Designing a nanobody against an NfeD-like C-terminal domain

This site on the NfeD-like C-terminal domain-containing protein from Pseudonocardiaceae asks a binder to handle two kinds of chemistry at once. Its strands offer alanine, valine and leucine side chains to bury, while arginines and glutamates nearby need polar partners or access to water. All structures and binding effects described here are computed predictions, not laboratory measurements.

Target sequence: MRAVDRSGAPDDPADPPVREPGRPRRTGAAEQATVHTMHADGSVTLLSDGGVLFDAGAAAVAEGGWRALRPGQRVTVLRRGRVVVAVVHPV

Starting nanobody: QVQLAESGGGLVQPGGSLRLSCSASGGTLPFIYMGWYRQAPGKQRELVASILNLGGDKTNYADSVKGRFTISRDNVEKRVYLEMNNLKPEDTAVYYCNAYDGEELYWGQGTQVTVSS

The predicted pose of the binder on its target:
């Protein structure tokens, strides 16, 4: 057992968003996320409700028919495994 | 293992109506997102209409089809429909359905819609 594995001790300031592939939420609800940054190449960085940053490529954004996404906008994320395949309208 | 098949396309006069159907075979998971897309010659594929099945269906439409097209679904038969009214020549395209079951996004082969005199 490793004591170091308890990272994120309760009294620490909330961890900043980290850049890693997001995990789908449990079945029964579609994954919701918040737009963090829309990039010039048509891709987007999203913020999970758990505070994790992750990316969706331009193709995934195009599947939702978006002309532009703005910071703070809510979206639904569709995945194949860890890869985002579409960013669509929110619940 | 999931296969989607569109039907209901054809030739119709301007102002006419068509109803497209998308049927799923295979797979056991319910769909949580279903959409209709279209691609005209020389253009990129575009979203036409979509539906999110999350405790109640939430629909979304491209601006060019609002008020004329209606997306709906049949939970029992795993079908999605696109009712197209007041059709215009610019609606001419191959129409594709897709569906997402929580694990994978599947695409159909497409059905041709031609709006012409």
């Amino acid at each position: 057992m490793r004591a170091v594995d308890r990272s994120g001790a309760p009294d620490d300031p909330a961890d900043p968003p980290v850049r890693e592939p997001g995990r789908p939420r449990r079945t029964g609800a579609a994954e919701q996320a918040t737009v963090h940054t829309m990039h010039a190449d048509g891709s987007v960085t999203l913020l999970s409700d758990g505070g994790v940053l992750f990316d969706a490529g331009a193709a995934a954004v195009a599947e939702g028919g978006w002309r532009a996404l703005r910071p703070g906008q809510r979206v639904t994320v569709l995945r194949r495994g860890r890869v985002v395949v579409a960013v669509v309208h929110p619940v | 293992q999931v296969q989607l098949a569109e039907s209901g396309g054809g030739l119709v006069q301007p102002g006419g109506s068509l109803r497209l159907s998308c049927s799923a075979s295979g797979g056991t998971l319910p769909f949580i997102y279903m959409g209709w897309y279209r691609q005209a010659p020389g253009k990129q594929r575009e979203l036409v209409a979509s539906i999110l099945n999350l405790g109640g269906d939430k629909t979304n439409y491209a601006d060019s089809v609002k008020g004329r097209f209606t997306i709906s679904r049949d939970n029992v038969e795993k079908r999605v429909y696109l009712e197209m009214n007041n059709l215009k020549p610019e609606d001419t395209a191959v129409y594709y359905c897709n569906a997402y079951d929580g694990e994978e996004l599947y695409w159909g082969q497409g059905t041709q819609v031609t709006v012409s005199s």

Numbering runs sequentially along each chain rather than following an antibody scheme. The starting nanobody, the current lead at the outset, covers the target's Leu78 with Tyr33 and Tyr100 and reaches its Val91 through CDR2. Binder Glu104 pairs with target Arg80, and framework Arg45 with target Glu63.

Swapping Gly102Phe and Glu104Lys in CDR3 makes predicted affinity decrease sharply. Gly102 only grazes the target's Arg79, but Glu104 forms a salt bridge with its Arg80, so lysine plausibly turns attraction into repulsion. The variant has no reliable placement, and the added bulk at 102 may also matter.

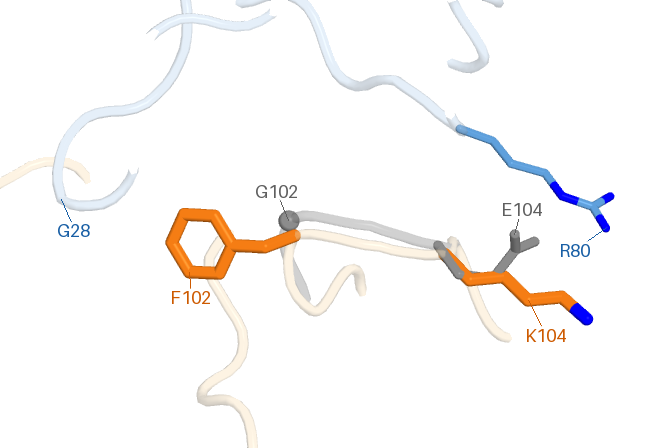
Gly102Phe and Glu104Lys laid onto the earlier pose near target Gly28 and Arg80, with old side chains gray, new ones orange and target residues blue. Only one of the repeated predictions is pictured each time, with dashes for its possible hydrogen bonds; a bond that most other predictions lack is treated as absent in the text.

With Ser50Thr and Leu52Tyr in CDR2, the modelled interaction gets much weaker. Ser50 hydrogen-bonds to the target's His89, and Leu52 lies against its Thr76 and His89. Both replacements are larger and may crowd this spot, though the resulting complex is too uncertain to tell.

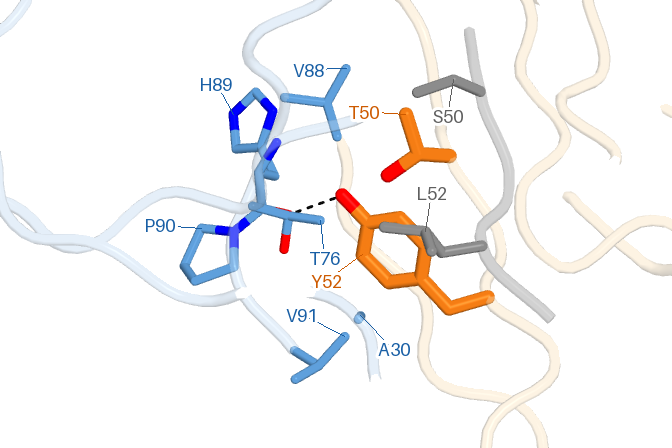
Leu52Tyr and Ser50Thr beside target Thr76, Val88 and His89.

The CDR2 pair Leu54Glu and Gly56Asp is predicted to be severely damaging. Leu54 covers the target's Ala29, Ala30 and Val91, a nonpolar patch that probably suits a carboxylate poorly, while Gly56 has no stable contact. No dependable binding geometry emerges.

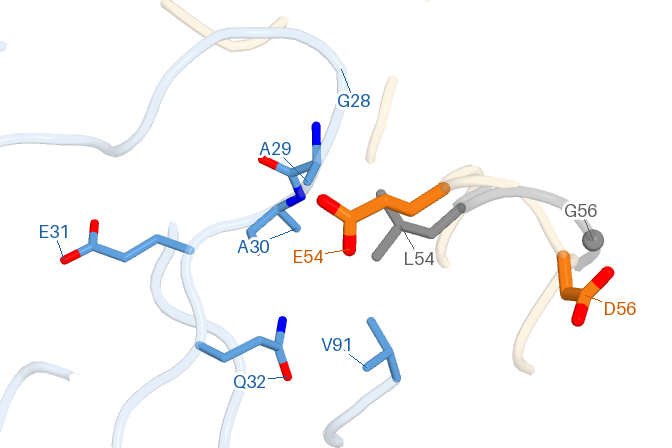
Leu54Glu and Gly56Asp laid onto the earlier pose near target Ala29, Ala30 and Val91.

For Leu54Met with Glu104Asn, computed binding goes down steeply. Methionine keeps position 54 nonpolar, but neutral asparagine cannot retain the salt bridge to target Arg80. That loss is a plausible cause, although the variant's position on the target is unresolved.

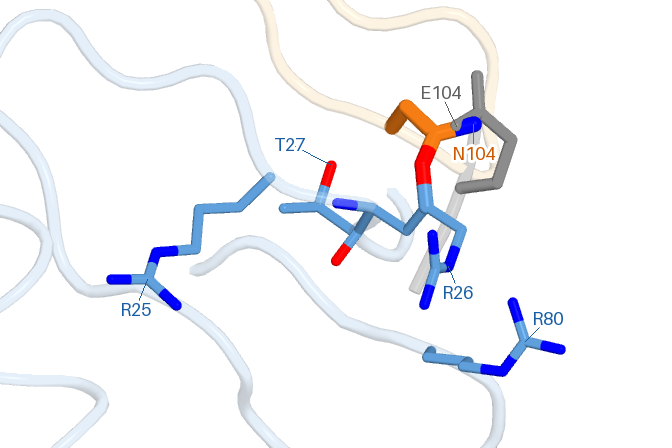
Glu104Asn near target Arg25, Thr27 and Arg80.

Tyr100Gly and Glu103Arg in CDR3 leave predicted affinity far lower. Glycine removes a ring that rests on the target's Leu78 and Arg79 and hydrogen-bonds to the Arg79 backbone. Glu103 only skirts the target's Arg79 and Arg80, but arginine brings like charge toward them. Either could explain why no convincing complex forms.

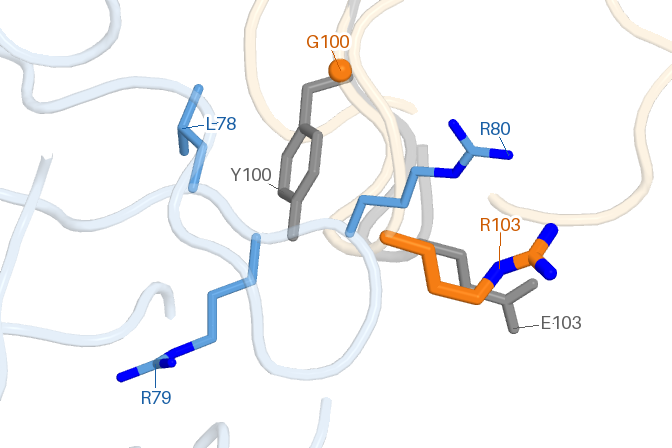
Glu103Arg and Tyr100Gly laid onto the earlier pose by target Leu78, Arg79 and Arg80.

Combining Leu52Gln with Tyr100Phe increases predicted affinity. Gln52 adds hydrogen bonds to the target's Thr76 and His89 backbone. Phe100 gives up the bond to the target's Arg79 backbone, keeps contact with Leu78 and Arg79, and reaches Val85. The binder shifts, bringing its Ile32 onto target Gly28, Ala29 and Ala30, while its Tyr37 and Arg45 release target Glu63. Both swaps enter the current lead, with their separate contributions unknown.

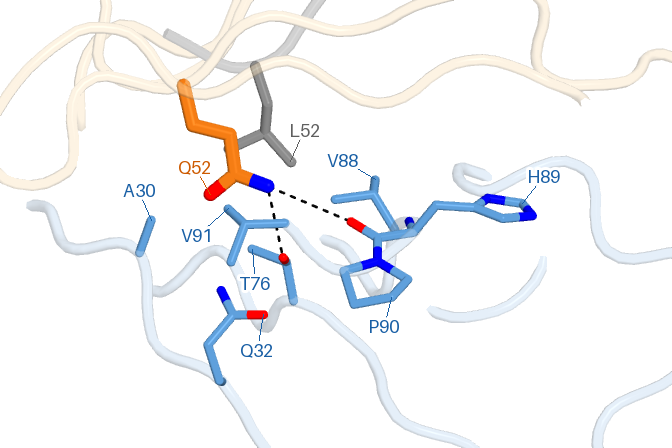
Leu52Gln among target Thr76, His89 and Val91.

When Met34Gln in CDR1 joins Asn53Asp in CDR2, the modelled interaction gets stronger. Neither position makes a lasting target contact before or after, so the contacts do not explain the gain. Both swaps are carried forward.

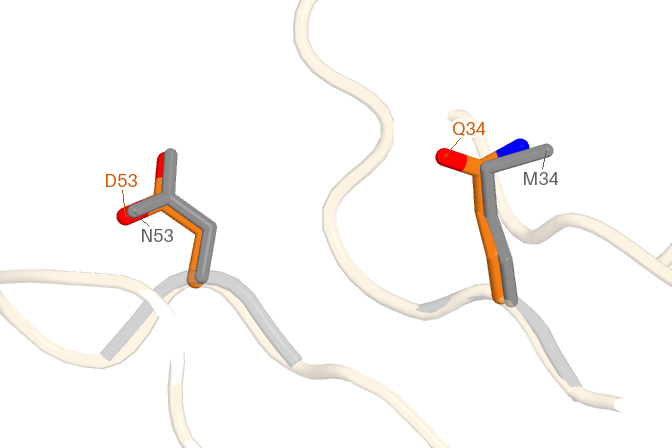
Met34Gln and Asn53Asp, with no target residue close enough to draw.

Gln52Leu together with Leu54Phe makes computed binding go up. The restored Leu52 stays against target Thr76 without the hydrogen bond. Leu54 by now touches only target Val91, whereas Phe54 spans Ala30, Gln32 and Val91. The broad ring may outweigh both the lost bond and binder Ile32's departure from target Ala29 and Ala30. This design becomes the current lead.

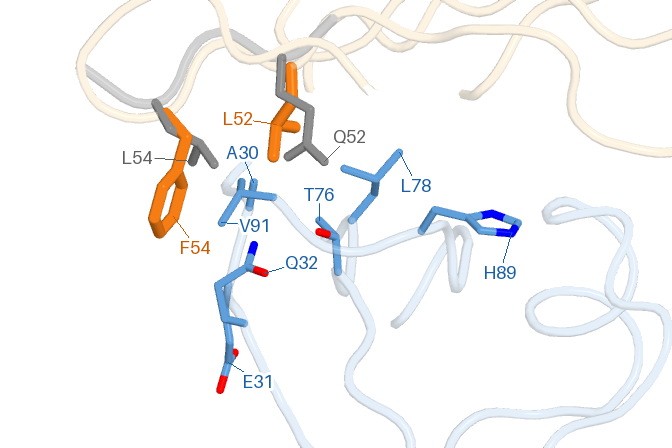
Gln52Leu and Leu54Phe against target Ala30, Gln32, Thr76 and Val91.

Predicted affinity is much lower with Leu52Gly and Phe100Tyr. Glycine abandons target Thr76. Tyr100 hydrogen-bonds to the backbone of target Ala29 and Arg79 but leaves Val85, and as the binder shifts, its Glu103 loses contacts it has acquired with target Arg80. The new hydrogen bonds apparently cannot make up for these losses.

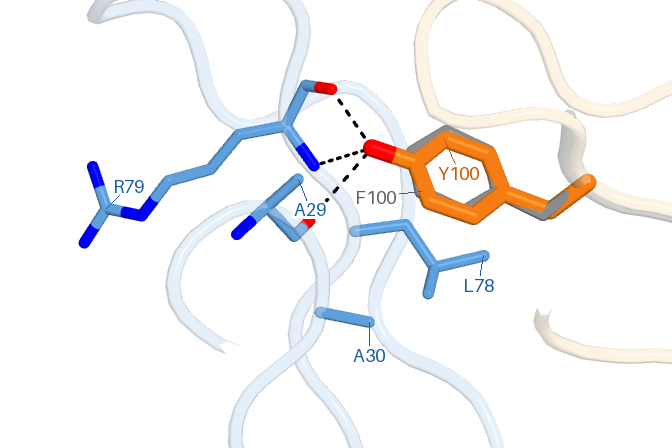
Phe100Tyr near target Ala29, Leu78 and Arg79, with the old binder laid onto the new pose.

Thr28Arg in CDR1 with Leu52Asn gives a far weaker modelled interaction. Where Thr28 only brushes target Arg26, arginine bonds to the Arg25 backbone but puts positive charge beside Arg26. Asn52 trades target Thr76 for Val91, and binder Glu103 sits less closely against target Arg80. Repulsion and the vacated Thr76 may both count, despite a new salt bridge from binder Glu46 to target Arg67.

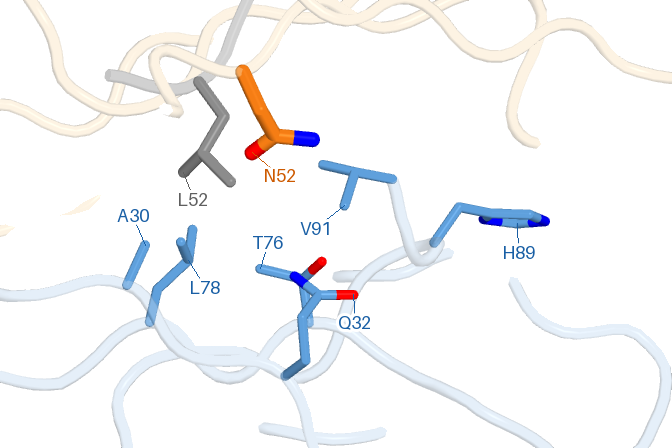
Leu52Asn near target Thr76, His89 and Val91.

After Phe54Glu and Glu103Val, predicted affinity decreases greatly. Glu54 scarcely reaches the target's Gln32 and Val91, which the ring covers. Val103 keeps the backbone hydrogen bond to target Arg80 but forfeits the salt bridge, the side-chain packing and a hydrogen bond to target Thr27. Two separate anchors seem to suffer together.

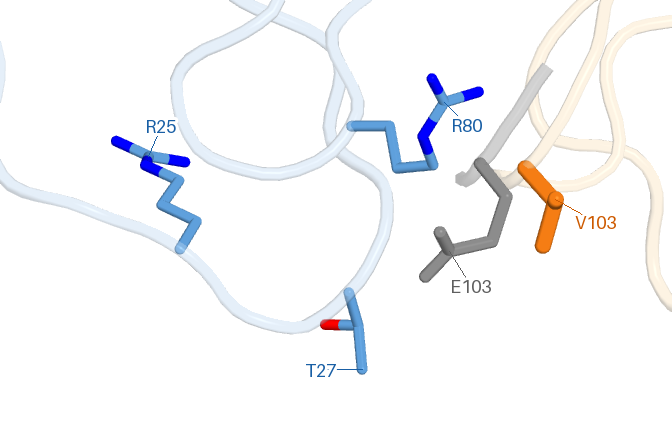
Glu103Val beside target Thr27 and Arg80.

Computed binding goes down heavily for Phe54Asp paired with Leu105Phe in CDR3. Leu105 touches target Glu63, and the larger ring adds Leu78, Ala86 and Val88. Asp54, however, holds none of the target contacts of Phe54. The extra packing at 105 either fails to compensate or carries a cost of its own.

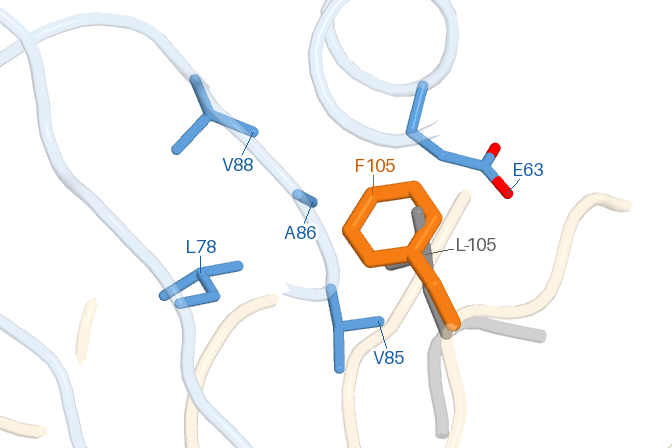
Leu105Phe among target Glu63, Leu78, Ala86 and Val88.

Tyr33Trp in CDR1 and Phe100Ile are together predicted to be highly damaging. Both original rings lie on target Leu78, but the variant docks differently, with Trp33 on target Thr34, Leu47 and Gly72 and Ile100 on target His36. Reshaping both side chains probably spoils the fit around Leu78.

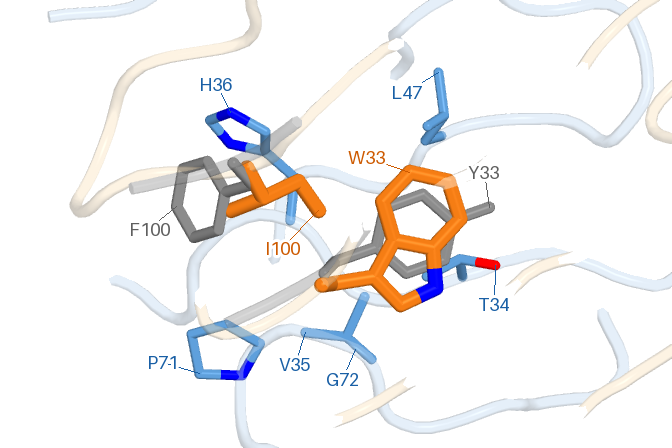
Phe100Ile and Tyr33Trp near target Thr34, His36 and Leu47, with the old binder laid onto the new pose.

With Thr28Arg and Phe54Leu, predicted affinity is lower. Arg28 stays at the fringe of target Arg26, much like threonine. Leu54 keeps target Val91 but loses Ala30 and Gln32. This supports a role for the ring at 54, though a penalty from the arginine cannot be excluded.

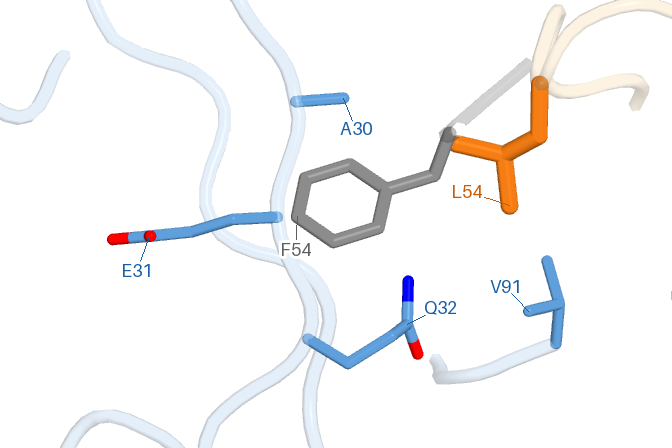
Phe54Leu facing target Ala30, Gln32 and Val91.

The CDR1 swaps Ile32His and Tyr33Trp weaken the modelled interaction considerably. Position 32 moves from target Gly28 to Ala29, and Trp33 adds Thr76 to its contacts with target Leu78 and Val88. The binder shifts, loosening its Tyr37 from target Gly64 and its Glu103 from target Arg80, which suggests the larger rings disturb its seating.

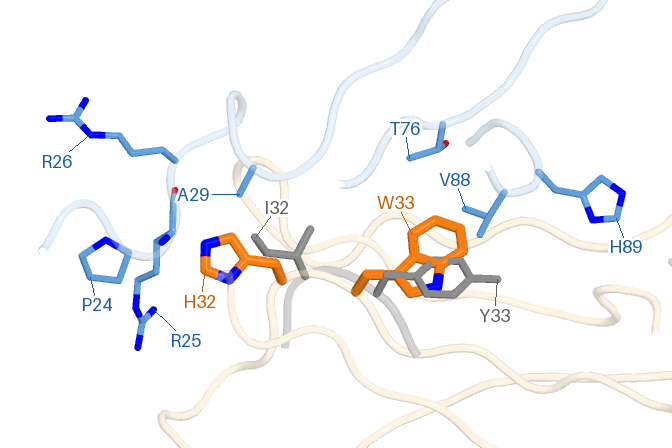
Ile32His and Tyr33Trp near target Ala29, Thr76 and Val88.

Phe54Met plus Phe100Asn sends computed binding far down. Gone are the ring over target Ala30, Gln32 and Val91 and the ring over Leu78, Arg79 and Val85. A flexible chain and a small amide probably cannot replace that surface, and the binder finds no well-defined position.

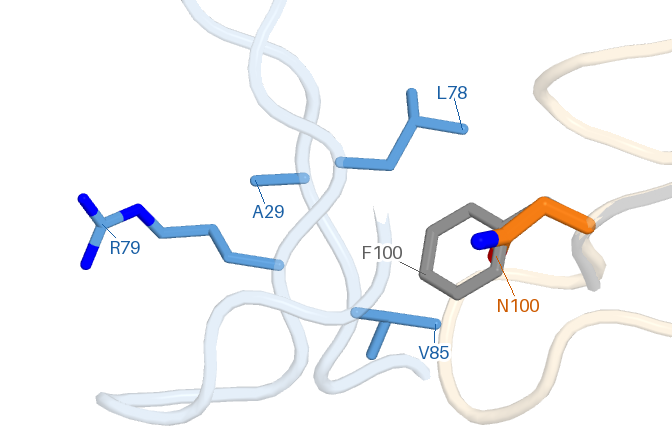
Phe100Asn laid onto the earlier pose by target Leu78, Arg79 and Val85.

Predicted affinity decreases markedly with Leu29Asp in CDR1 and Leu105Trp. Position 29, previously without a regular partner, meets target Arg25 but forms no salt bridge. Trp105 extends from target Glu63 to Leu78 and Ala86. The binder shifts, costing its Asn60 a bond to the target's Pro90 backbone and its Glu103 the packing against target Arg80, perhaps because of the added bulk.

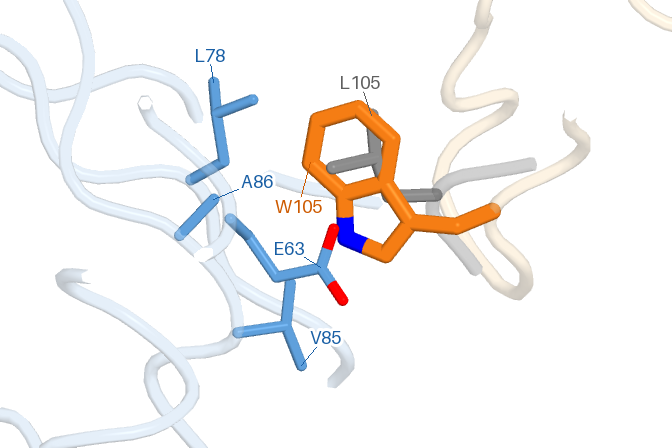
Leu105Trp beside target Glu63, Leu78 and Ala86.

The best design overall is the current lead, which differs from the start by Met34Gln, Asn53Asp, Leu54Phe and Tyr100Phe. Its predicted affinity is far higher than the starting nanobody's, and its interface is modelled with confidence.

Final nanobody: QVQLAESGGGLVQPGGSLRLSCSASGGTLPFIYQGWYRQAPGKQRELVASILDFGGDKTNYADSVKGRFTISRDNVEKRVYLEMNNLKPEDTAVYYCNAFDGEELYWGQGTQVTVSS

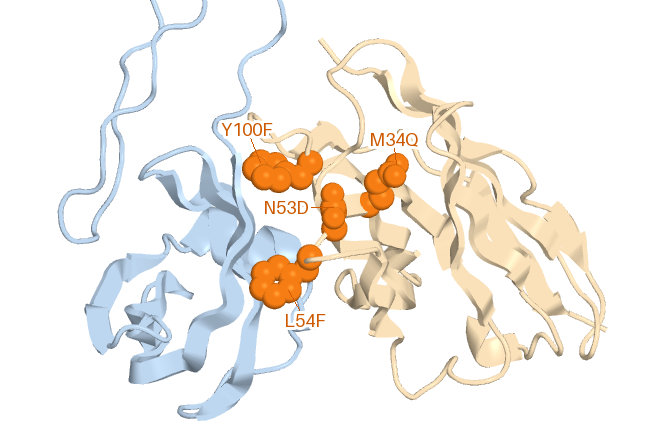
The whole final complex, with the target pale blue, the binder pale orange and side chains that differ from the start as orange spheres.

The predictions favor aromatic cover on two patches of this target. The binder's Tyr33 and Phe100 share target Leu78 and extend to Val88 and Val85 respectively, while its Phe54 covers target Ala30, Gln32 and Val91. Position 52 appears to need a medium-sized side chain that reaches target Thr76, as leucine and glutamine do. Gln34 and Asp53 are favored as a pair, for reasons the contacts leave open.

Around these patches, the predictions favor matched charges. An acidic CDR3 side chain meets target Arg80 (Glu104 at the start, Glu103 in the final design), and framework Arg45 and Trp107 engage target Glu63. Designs fare worse in the predictions when they carry an acid at 54, a nonaromatic residue at 100, tryptophan at 33, a large ring at 105, or positive charge toward the target's arginines. Because every swap comes with a partner, these are patterns across designs rather than isolated effects.